# A nanobody against an archaeal ubiquitin-like domain

The target was a ubiquitin-like domain-containing protein from a Nitrososphaeria archaeon. Its binding site consisted mainly of a helix and a neighboring strand. The binder was a nanobody of 118 residues, numbered here sequentially rather than by an antibody convention.

Target sequence: MGCPWFLVLSTELRVVVVPLVGRPRRIVVETDPRAPVSSLKEAVCRLLNLPVESFRLAFRGRVLSDSASLEEEGVREGESYYLFPGVVGG

Starting nanobody: QVQLVQSGGGLVQAGGSLRLSCAASVRDAYILSMGWYRQAPGKQRELVADIYGYHIKLYADSGKGRFTISRDNAKNTVYLQMNRLKPEDTAVYYCHALYYGGGIHHAWGQGTQVTVSS

The two are predicted to dock like this:
Amino acid sequence: MGCPWFLVLSTELRVVVVPLVGRPRRIVVETDPRAPVSSLKEAVCRLLNLPVESFRLAFRGRVLSDSASLEEEGVREGESYYLFPGVVGG
Amino acid sequence: QVQLVQSGGGLVQAGGSLRLSCAASVRDAYILSMGWYRQAPGKQRELVADIYGYHIKLYADSGKGRFTISRDNAKNTVYLQMNRLKPEDTAVYYCHALYYGGGIHHAWGQGTQVTVSS
């Protein structure tokens, strides 16, 4: 590799996840924009010891579809996404 | 089972750099994530950085742009490069692993002191 590591241009997506449980915190996540929303949710939930199936990820009040990719859901660099408990239907 | 052995740490002047290392010894387990937490006196242990799987990197906002986590998969070793260190980065740094082995488990390294002097 002839290029210094700090000069490599990246296509990685960086977003902020803000859990709405526990103490306030902001988690910067770097990942592939083609990754599914579920992978982002899973990573944060498992790190925080939260049940993945009981949480939702949202942007400005819109719940993101777990099966869609981040880019399909319009996830954008540097924006904040909120992680919160979902309502389980009967 | 997963055992974590840390190296690195120490005393550094503000603005300096340190690199922490953590090697995992794995038996009958599958590592899900490896990363770093820190605890300053009188504060709760907090996330610094984590690699989940092989390509999802998570960082606490406090180290944004200064800390880089990386992994050598052949050695089951994770590294934390800390640049432009500040006195508020002073803490005991703990390696952490999340792993599967008859359930989801956590492993912690022994901790290493990082002291940043002004």
């Amino acid at each position: 590799m002839g290029c210094p590591w700090f000069l490599v241009l990246s296509t990685e997506l960086r977003v902020v996840v803000v859990p709405l449980v526990g103490r306030p915190r902001r988690i910067v996540v770097e990942t592939d924009p083609r990754a599914p929303v579920s992978s982002l949710k899973e990573a944060v939930c498992r790190l925080l010891n939260l049940p993945v199936e009981s949480f939702r990820l949202a942007f400005r009040g819109r719940v993101l579809s777990d099966s869609a990719s981040l880019e399909e859901e319009g996830v954008r660099e540097g924006e904040s996404y909120y992680l919160f408990p979902g309502v389980v239907g009967g | 089972q997963v055992q974590l052995v840390q190296s690195g740490g120490g005393l550094v002047q503000a603005g300096g750099s340190l690199r922490l290392s953590c090697a995992a010894s794995v038996r009958d387990a599958y590592i899900l994530s490896m990363g770093w937490y820190r605890q300053a006196p009188g504060k709760q242990r907090e996330l610094v950085a984590d690699i989940y799987g092989y390509h999802i990197k998570l960082y606490a906002d406090s180290g944004k742009g200064r800390f880089t986590i990386s992994r050598d998969n052949a050695k089951n070793t994770v590294y934390l490069q800390m640049n432009r260190l500040k006195p508020e980065d002073t803490a005991v740094y703990y390696c952490h692993a999340l792993y599967y082995g008859g359930g989801i488990h956590h492993a912690w390294g022994q901790g290493t002191q990082v002291t940043v002097s002004s």

The target's helix presented Ser39, Glu42, Ala43, Val44, Arg46 and Leu47, and its strand ran from Ile27 to Thr31. Each variant was compared with the incumbent, the best design up to that point. All structures and outcomes came from calculation, not experiment. Edits always name binder residues.

## 1. Tyr52His + Ile56Gln

With Tyr52His + Ile56Gln, the binder was predicted to bind far less avidly. In CDR2, Tyr52 had lain against the target's Glu42, Ala43 and Arg46, hydrogen-bonding to the charged pair, while Ile56 covered target Ser39 and Ala43. The variant could not be placed reliably. A shorter ring and a polar amide may have covered the helix poorly.

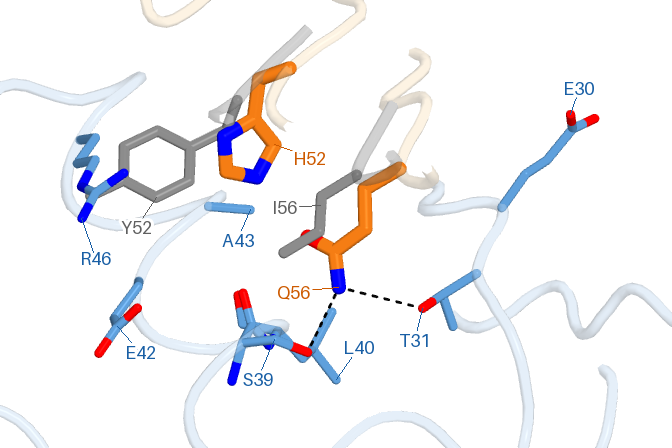
Tyr52His + Ile56Gln near target Ser39, Glu42, Ala43 and Arg46, with old side chains gray, new ones orange and target residues blue. These views use one predicted model apiece and draw its polar contacts as dashes; the discussion ignores those that don't recur across predictions.

## 2. Asp28Gly + Ile104Leu

Our calculations indicated that Asp28Gly + Ile104Leu favored complex formation. CDR1 position 28 made no lasting contact before or after, and in CDR3, Ile104 had only grazed the target's Arg46, which Leu104 did not consistently reach. The contacts did not explain the gain. Both edits were carried forward.

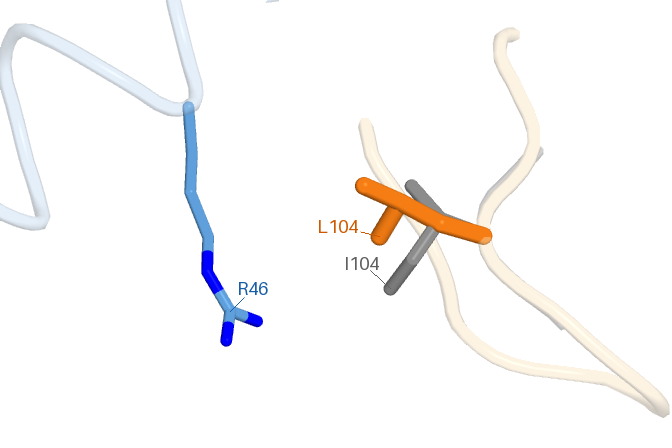
Ile104Leu near target Arg46.

## 3. Ile56Leu + Tyr59Arg

Against the incumbent, Ile56Leu + Tyr59Arg was computed to be much worse. In CDR2, Tyr59 had paired its backbone with the target's Val28 and rested against target Glu30. No dependable binding mode emerged, although leucine kept position 56 hydrophobic and arginine might have complemented the glutamate. Shape may have mattered more than charge.

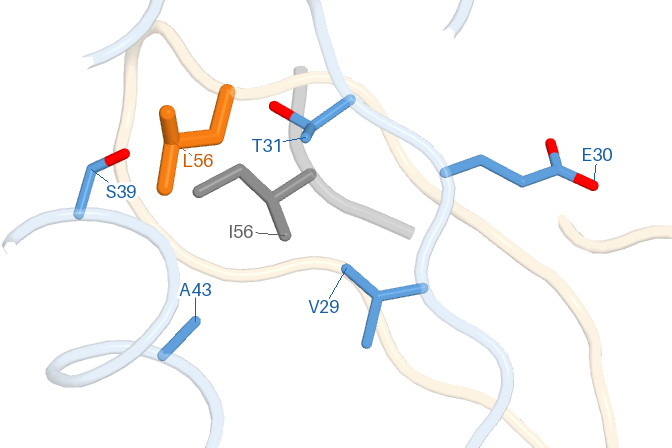
Ile56Leu, overlaid on the earlier pose, near target Val29, Ser39 and Ala43.

## 4. Asp50Trp + Tyr59Met

Carrying Asp50Trp + Tyr59Met, the modelled complex appeared far less stable, and its geometry was uncertain. Asp50, in CDR2, had touched the target's Leu47. Tryptophan might have crowded that spot, while methionine removed the ring beside target Glu30; either could have been responsible.

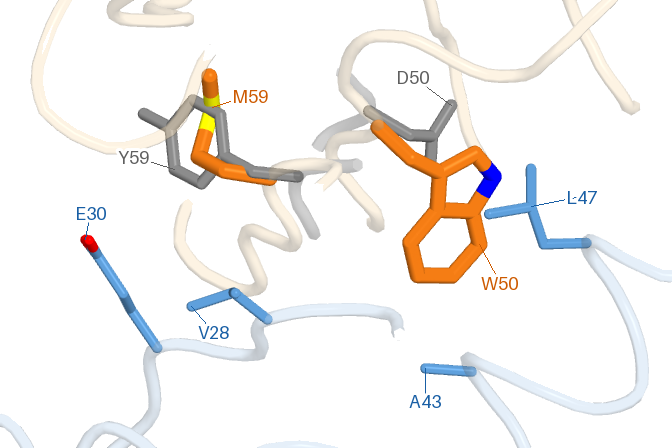
Asp50Trp + Tyr59Met, overlaid on the earlier pose, near target Val28, Glu30, Ala43 and Leu47.

## 5. Tyr52Ile + Leu98Ile

The Tyr52Ile + Leu98Ile variant was expected to be much less able to bind. Tyr52, without its hydrogen bonds in this incumbent, had still covered the helix, and CDR3 Leu98 had leaned on the target's Arg46. No clear pose remained, perhaps because branched isoleucines fitted less well around the arginine.

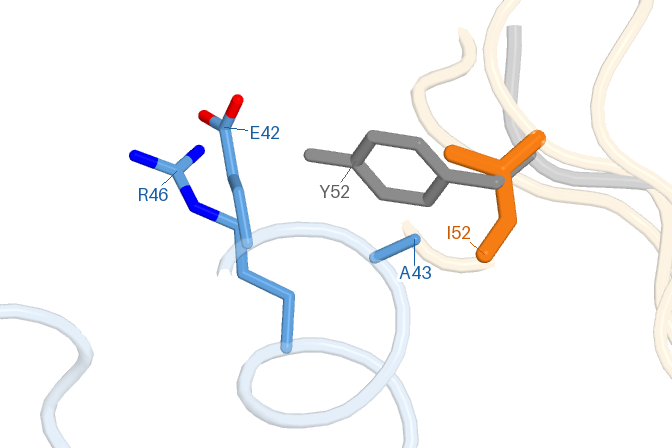
Tyr52Ile, overlaid on the earlier pose, near target Glu42, Ala43 and Arg46.

## 6. Leu58Met

With Leu58Met, the binder was predicted to bind more avidly. This CDR2 position sat between strand and helix, where both side chains touched the target's Ile27, Val29, Ala43, Val44 and Leu47. Unbranched, flexible methionine probably conformed better to that hydrophobic patch, even though framework Tyr37 lost contact with target Leu47. Met58 joined the incumbent.

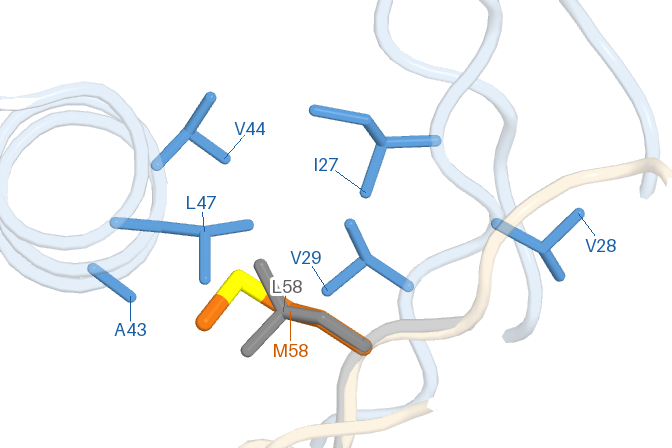
Leu58Met among target Ile27, Val29, Ala43, Val44 and Leu47.

## 7. Tyr52Leu + Tyr59Gln

Our calculations indicated that Tyr52Leu + Tyr59Gln strongly disfavored complex formation. The pair removed the rings facing the target's helix and strand, along with the hydroxyl bonded to target Glu42, and left no trustworthy arrangement. The cost could not be divided between the edits.

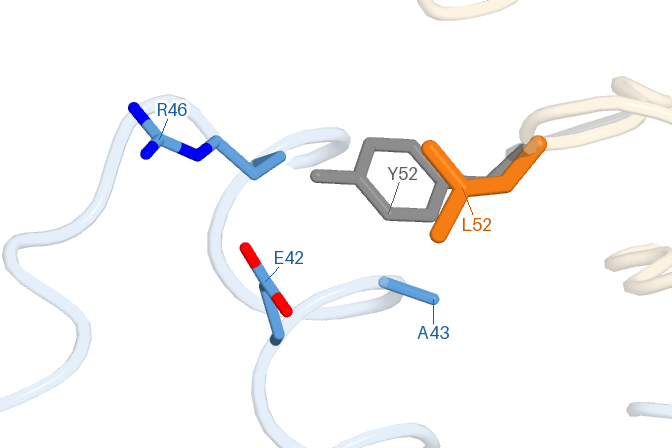
Tyr52Leu, overlaid on the earlier pose, near target Glu42, Ala43 and Arg46.

## 8. Tyr30Ser + Tyr54Glu

Against the incumbent, Tyr30Ser + Tyr54Glu was computed to be better. Neither position, in CDR1 and CDR2 respectively, held onto the target before or after. Elsewhere, Tyr52 regained its hydrogen bond to target Arg46, and framework Asp61 stopped resting against target Arg26. The benefit was presumably indirect, and both edits were retained.

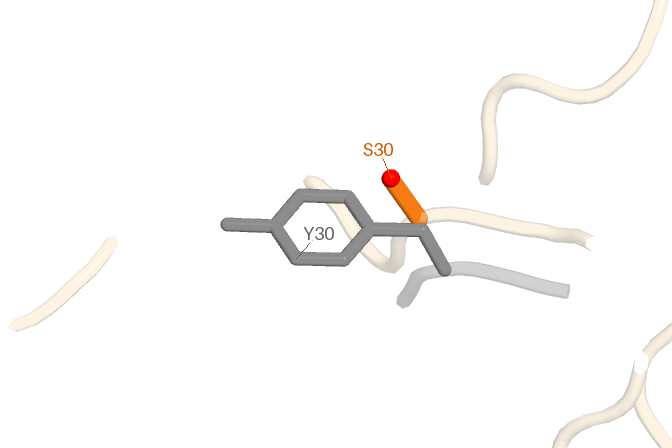
Tyr30Ser, with no target residue close enough to be drawn.

## 9. Tyr52Asn + His55Leu

Carrying Tyr52Asn + His55Leu, the modelled complex appeared much less stable and had no well-defined pose. His55, in CDR2, had merely brushed the target's Glu12, Glu30 and Thr31. Tyr52 had been far more engaged, making its shortening the likelier cause.

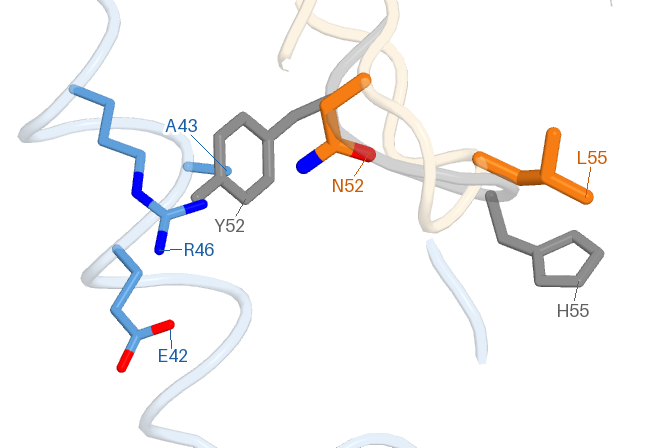
Tyr52Asn + His55Leu, with target Glu42, Ala43 and Arg46.

## 10. Tyr52Thr

The Tyr52Thr variant was expected to be far less able to bind. This edit alone was enough to leave the binder's placement in doubt. Threonine kept a hydroxyl, but probably held it too near the backbone to reach the target's Glu42 and Arg46, and offered no ring to cover Ala43.

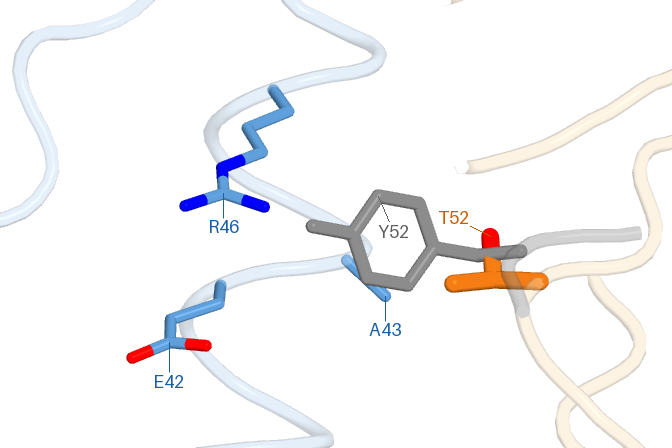
Tyr52Thr near target Glu42, Ala43 and Arg46.

## 11. Leu32Ile

With Leu32Ile, the binder was predicted to bind about as before. Both isomers at this CDR1 position only skimmed the target's Arg46, so the altered branching apparently had little to disturb. The incumbent kept leucine.

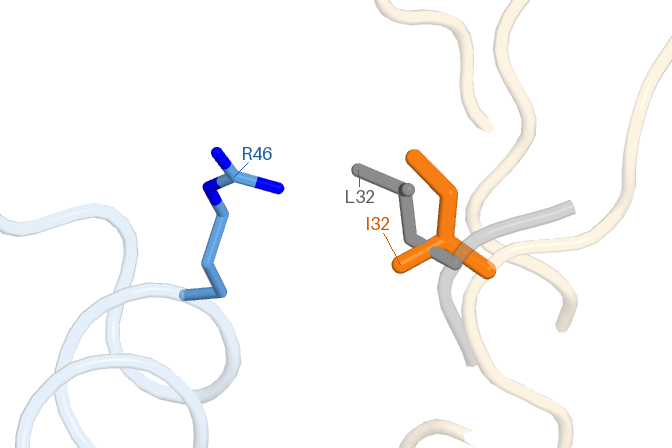
Leu32Ile beside target Arg46.

## 12. Ile56Pro + Tyr59Arg

Our calculations indicated that Ile56Pro + Tyr59Arg heavily disfavored complex formation, with no credible docking geometry. Proline could have distorted the backbone just ahead of Lys57, which paired with the target's Glu30. Arginine again displaced the ring at 59, so proline could not be singled out.

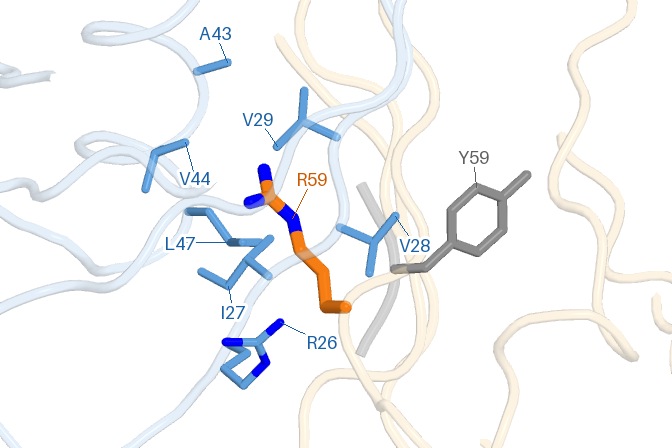
Tyr59Arg, overlaid on the earlier pose, with target Arg26, Ile27, Val28 and Val29.

## 13. Tyr52Ile + Leu104Ile

Against the incumbent, Tyr52Ile + Leu104Ile was computed to be far worse. Leu104 had by now settled against the target's Arg46, so both edits altered neighbors of that arginine, and the pose became indeterminate. Given the result with threonine, losing Tyr52 was plausibly sufficient.

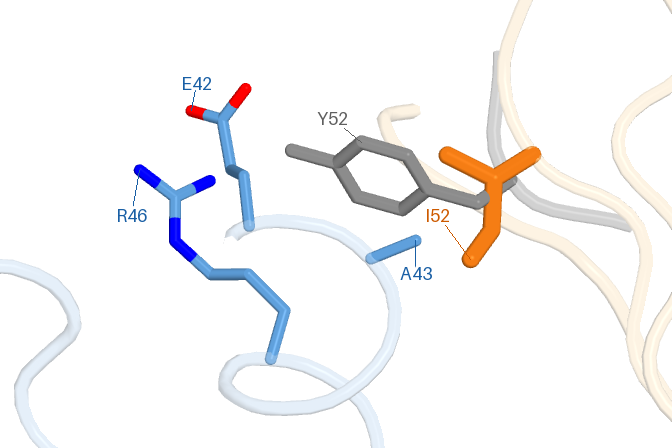
Tyr52Ile, overlaid on the earlier pose, beside target Glu42, Ala43 and Arg46.

## 14. Tyr59Ile

Carrying Tyr59Ile, the modelled complex appeared far less stable. Isoleucine preserved the backbone hydrogen bond to the target's Val28 but lost the contact with Glu30, and Tyr52 no longer bonded to target Glu42. New framework contacts, from Tyr37 to target Leu47, binder Leu47 to target Ile27, and Lys64 to target Val28, did not compensate. Backbone pairing was evidently not enough, and the ring probably helped seat the binder.

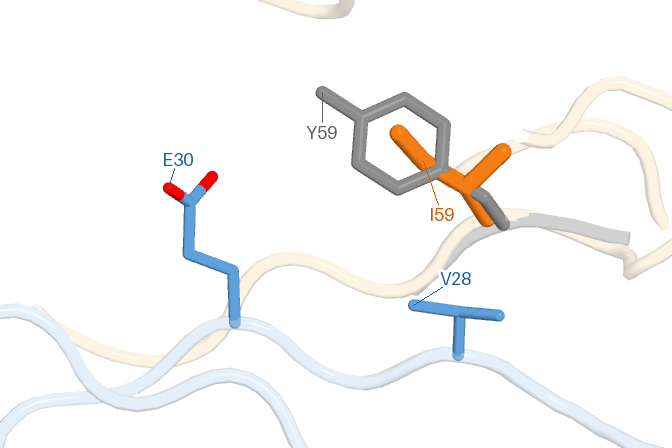
Tyr59Ile near target Val28 and Glu30.

## 15. Leu32Glu + Tyr59Glu

The Leu32Glu + Tyr59Glu variant was expected to be much less able to bind, and its orientation was unresolved. Glu32 might have attracted the target's Arg46, but Glu59 replaced the ring with a like charge near target Glu30. Repulsion may have compounded the lost contact.

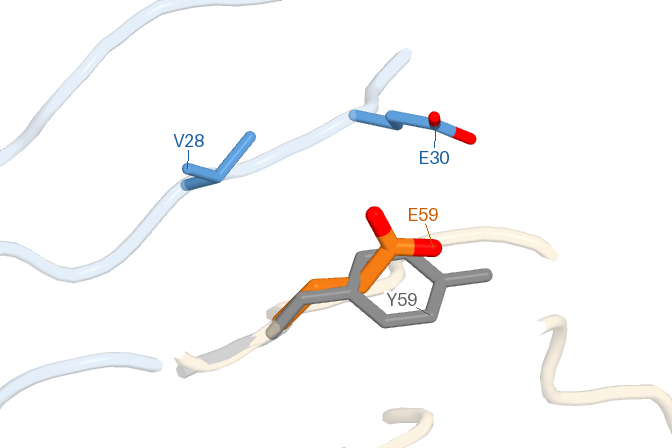
Tyr59Glu, overlaid on the earlier pose, near target Val28 and Glu30.

## 16. Tyr52Asn

With Tyr52Asn alone, the binder was predicted to bind far less avidly. Asparagine made only glancing contact with the target's Ala43 and none with Glu42 or Arg46. Hydrogen-bonding ability seemed of little use without reach, and this edit could by itself account for the decline in variant 9.

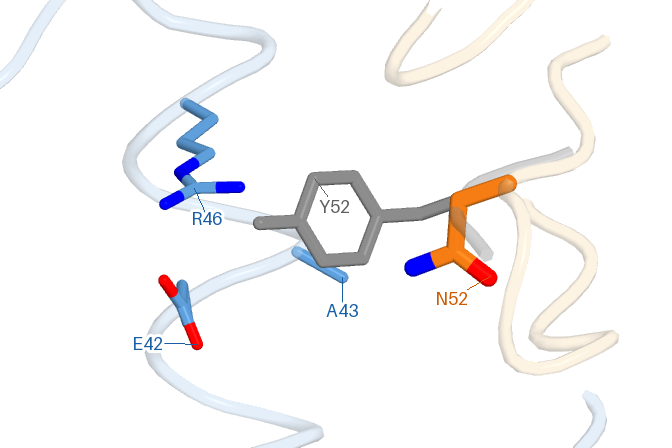
Tyr52Asn facing target Glu42, Ala43 and Arg46.

## 17. Tyr52Asn + Lys57Val

Our calculations indicated that Tyr52Asn + Lys57Val greatly disfavored complex formation. In CDR2, Lys57 had bonded backbone to backbone with the target's Glu30. Valine suits strands, yet no convincing pose was found, and the already costly asparagine obscured its effect.

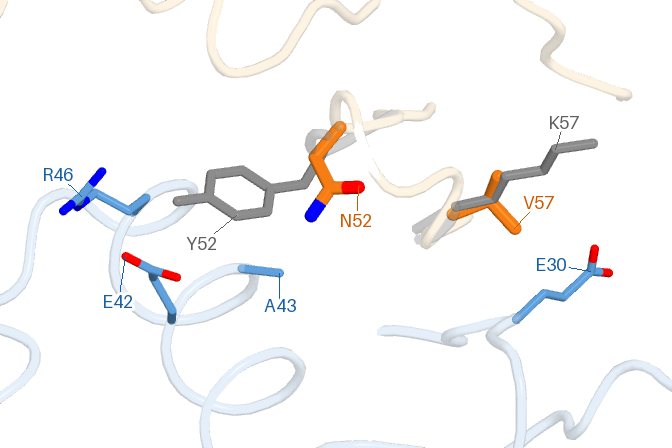
Tyr52Asn + Lys57Val, overlaid on the earlier pose, near target Glu30, Glu42, Ala43 and Arg46.

## 18. Leu32Ile + Lys57Ile

Against the incumbent, Leu32Ile + Lys57Ile was computed to be much worse. Ile32 still skimmed the target's Arg46 and Ile57 kept the backbone bond to target Glu30, but the binder shifted. Because Leu32Ile alone had been neutral, Lys57Ile was the probable cause, perhaps through added branching or the loss of positive charge near the glutamate.

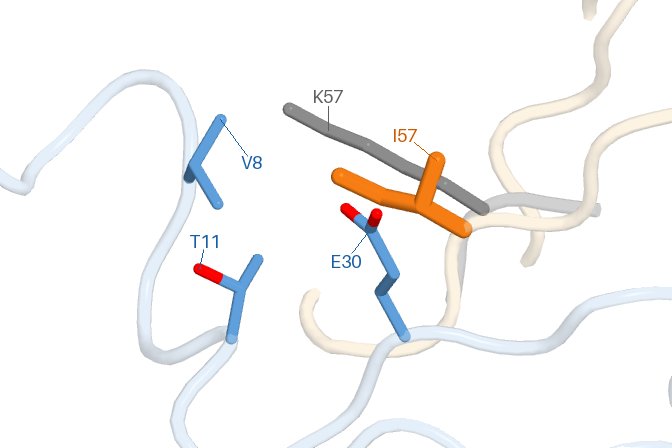
Lys57Ile near target Val8, Thr11 and Glu30.

## What the target wanted

The best design was variant 8, which combined Asp28Gly + Tyr30Ser + Tyr54Glu + Leu58Met + Ile104Leu. It was predicted to bind far better than the starting nanobody, through a confidently modelled interface.

Final nanobody: QVQLVQSGGGLVQAGGSLRLSCAASVRGASILSMGWYRQAPGKQRELVADIYGEHIKMYADSGKGRFTISRDNAKNTVYLQMNRLKPEDTAVYYCHALYYGGGLHHAWGQGTQVTVSS

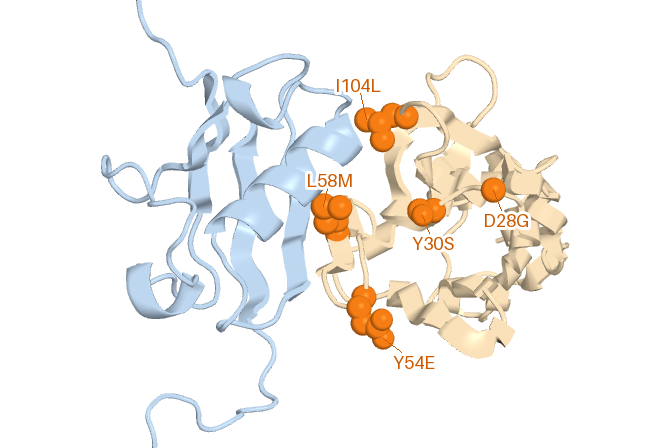
The final complex, with the target pale blue, the binder pale orange and side chains that differ from the start as orange spheres.

The predictions favored an interface carried by CDR2. On the helix, they favored tyrosine at binder position 52, long enough to cover the target's Ala43 and hydrogen-bond to its Glu42 and Arg46. Along the strand, they favored Lys57 and Tyr59, whose side chains seemed to matter as well as their backbone pairing with target Glu30 and Val28. In the hydrophobic patch between helix and strand, they preferred flexible methionine to leucine at 58.

Supporting contacts ran from Ile56 to target Ser39 and Ala43, from Leu98 and Leu104 to target Arg46, from Asp50 and binder Leu47 to target Leu47, and from Gln44 to target Arg23. None of these binder positions was edited alone, so their requirements remained less certain.

The predictions argued against smaller or nonaromatic residues at 52 and 59, and probably against branched hydrophobic residues at 57; phenylalanine and tryptophan went untested at all three. They favored keeping that core intact, refining the hydrophobic fit, and varying peripheral loop positions such as 28, 30 and 54.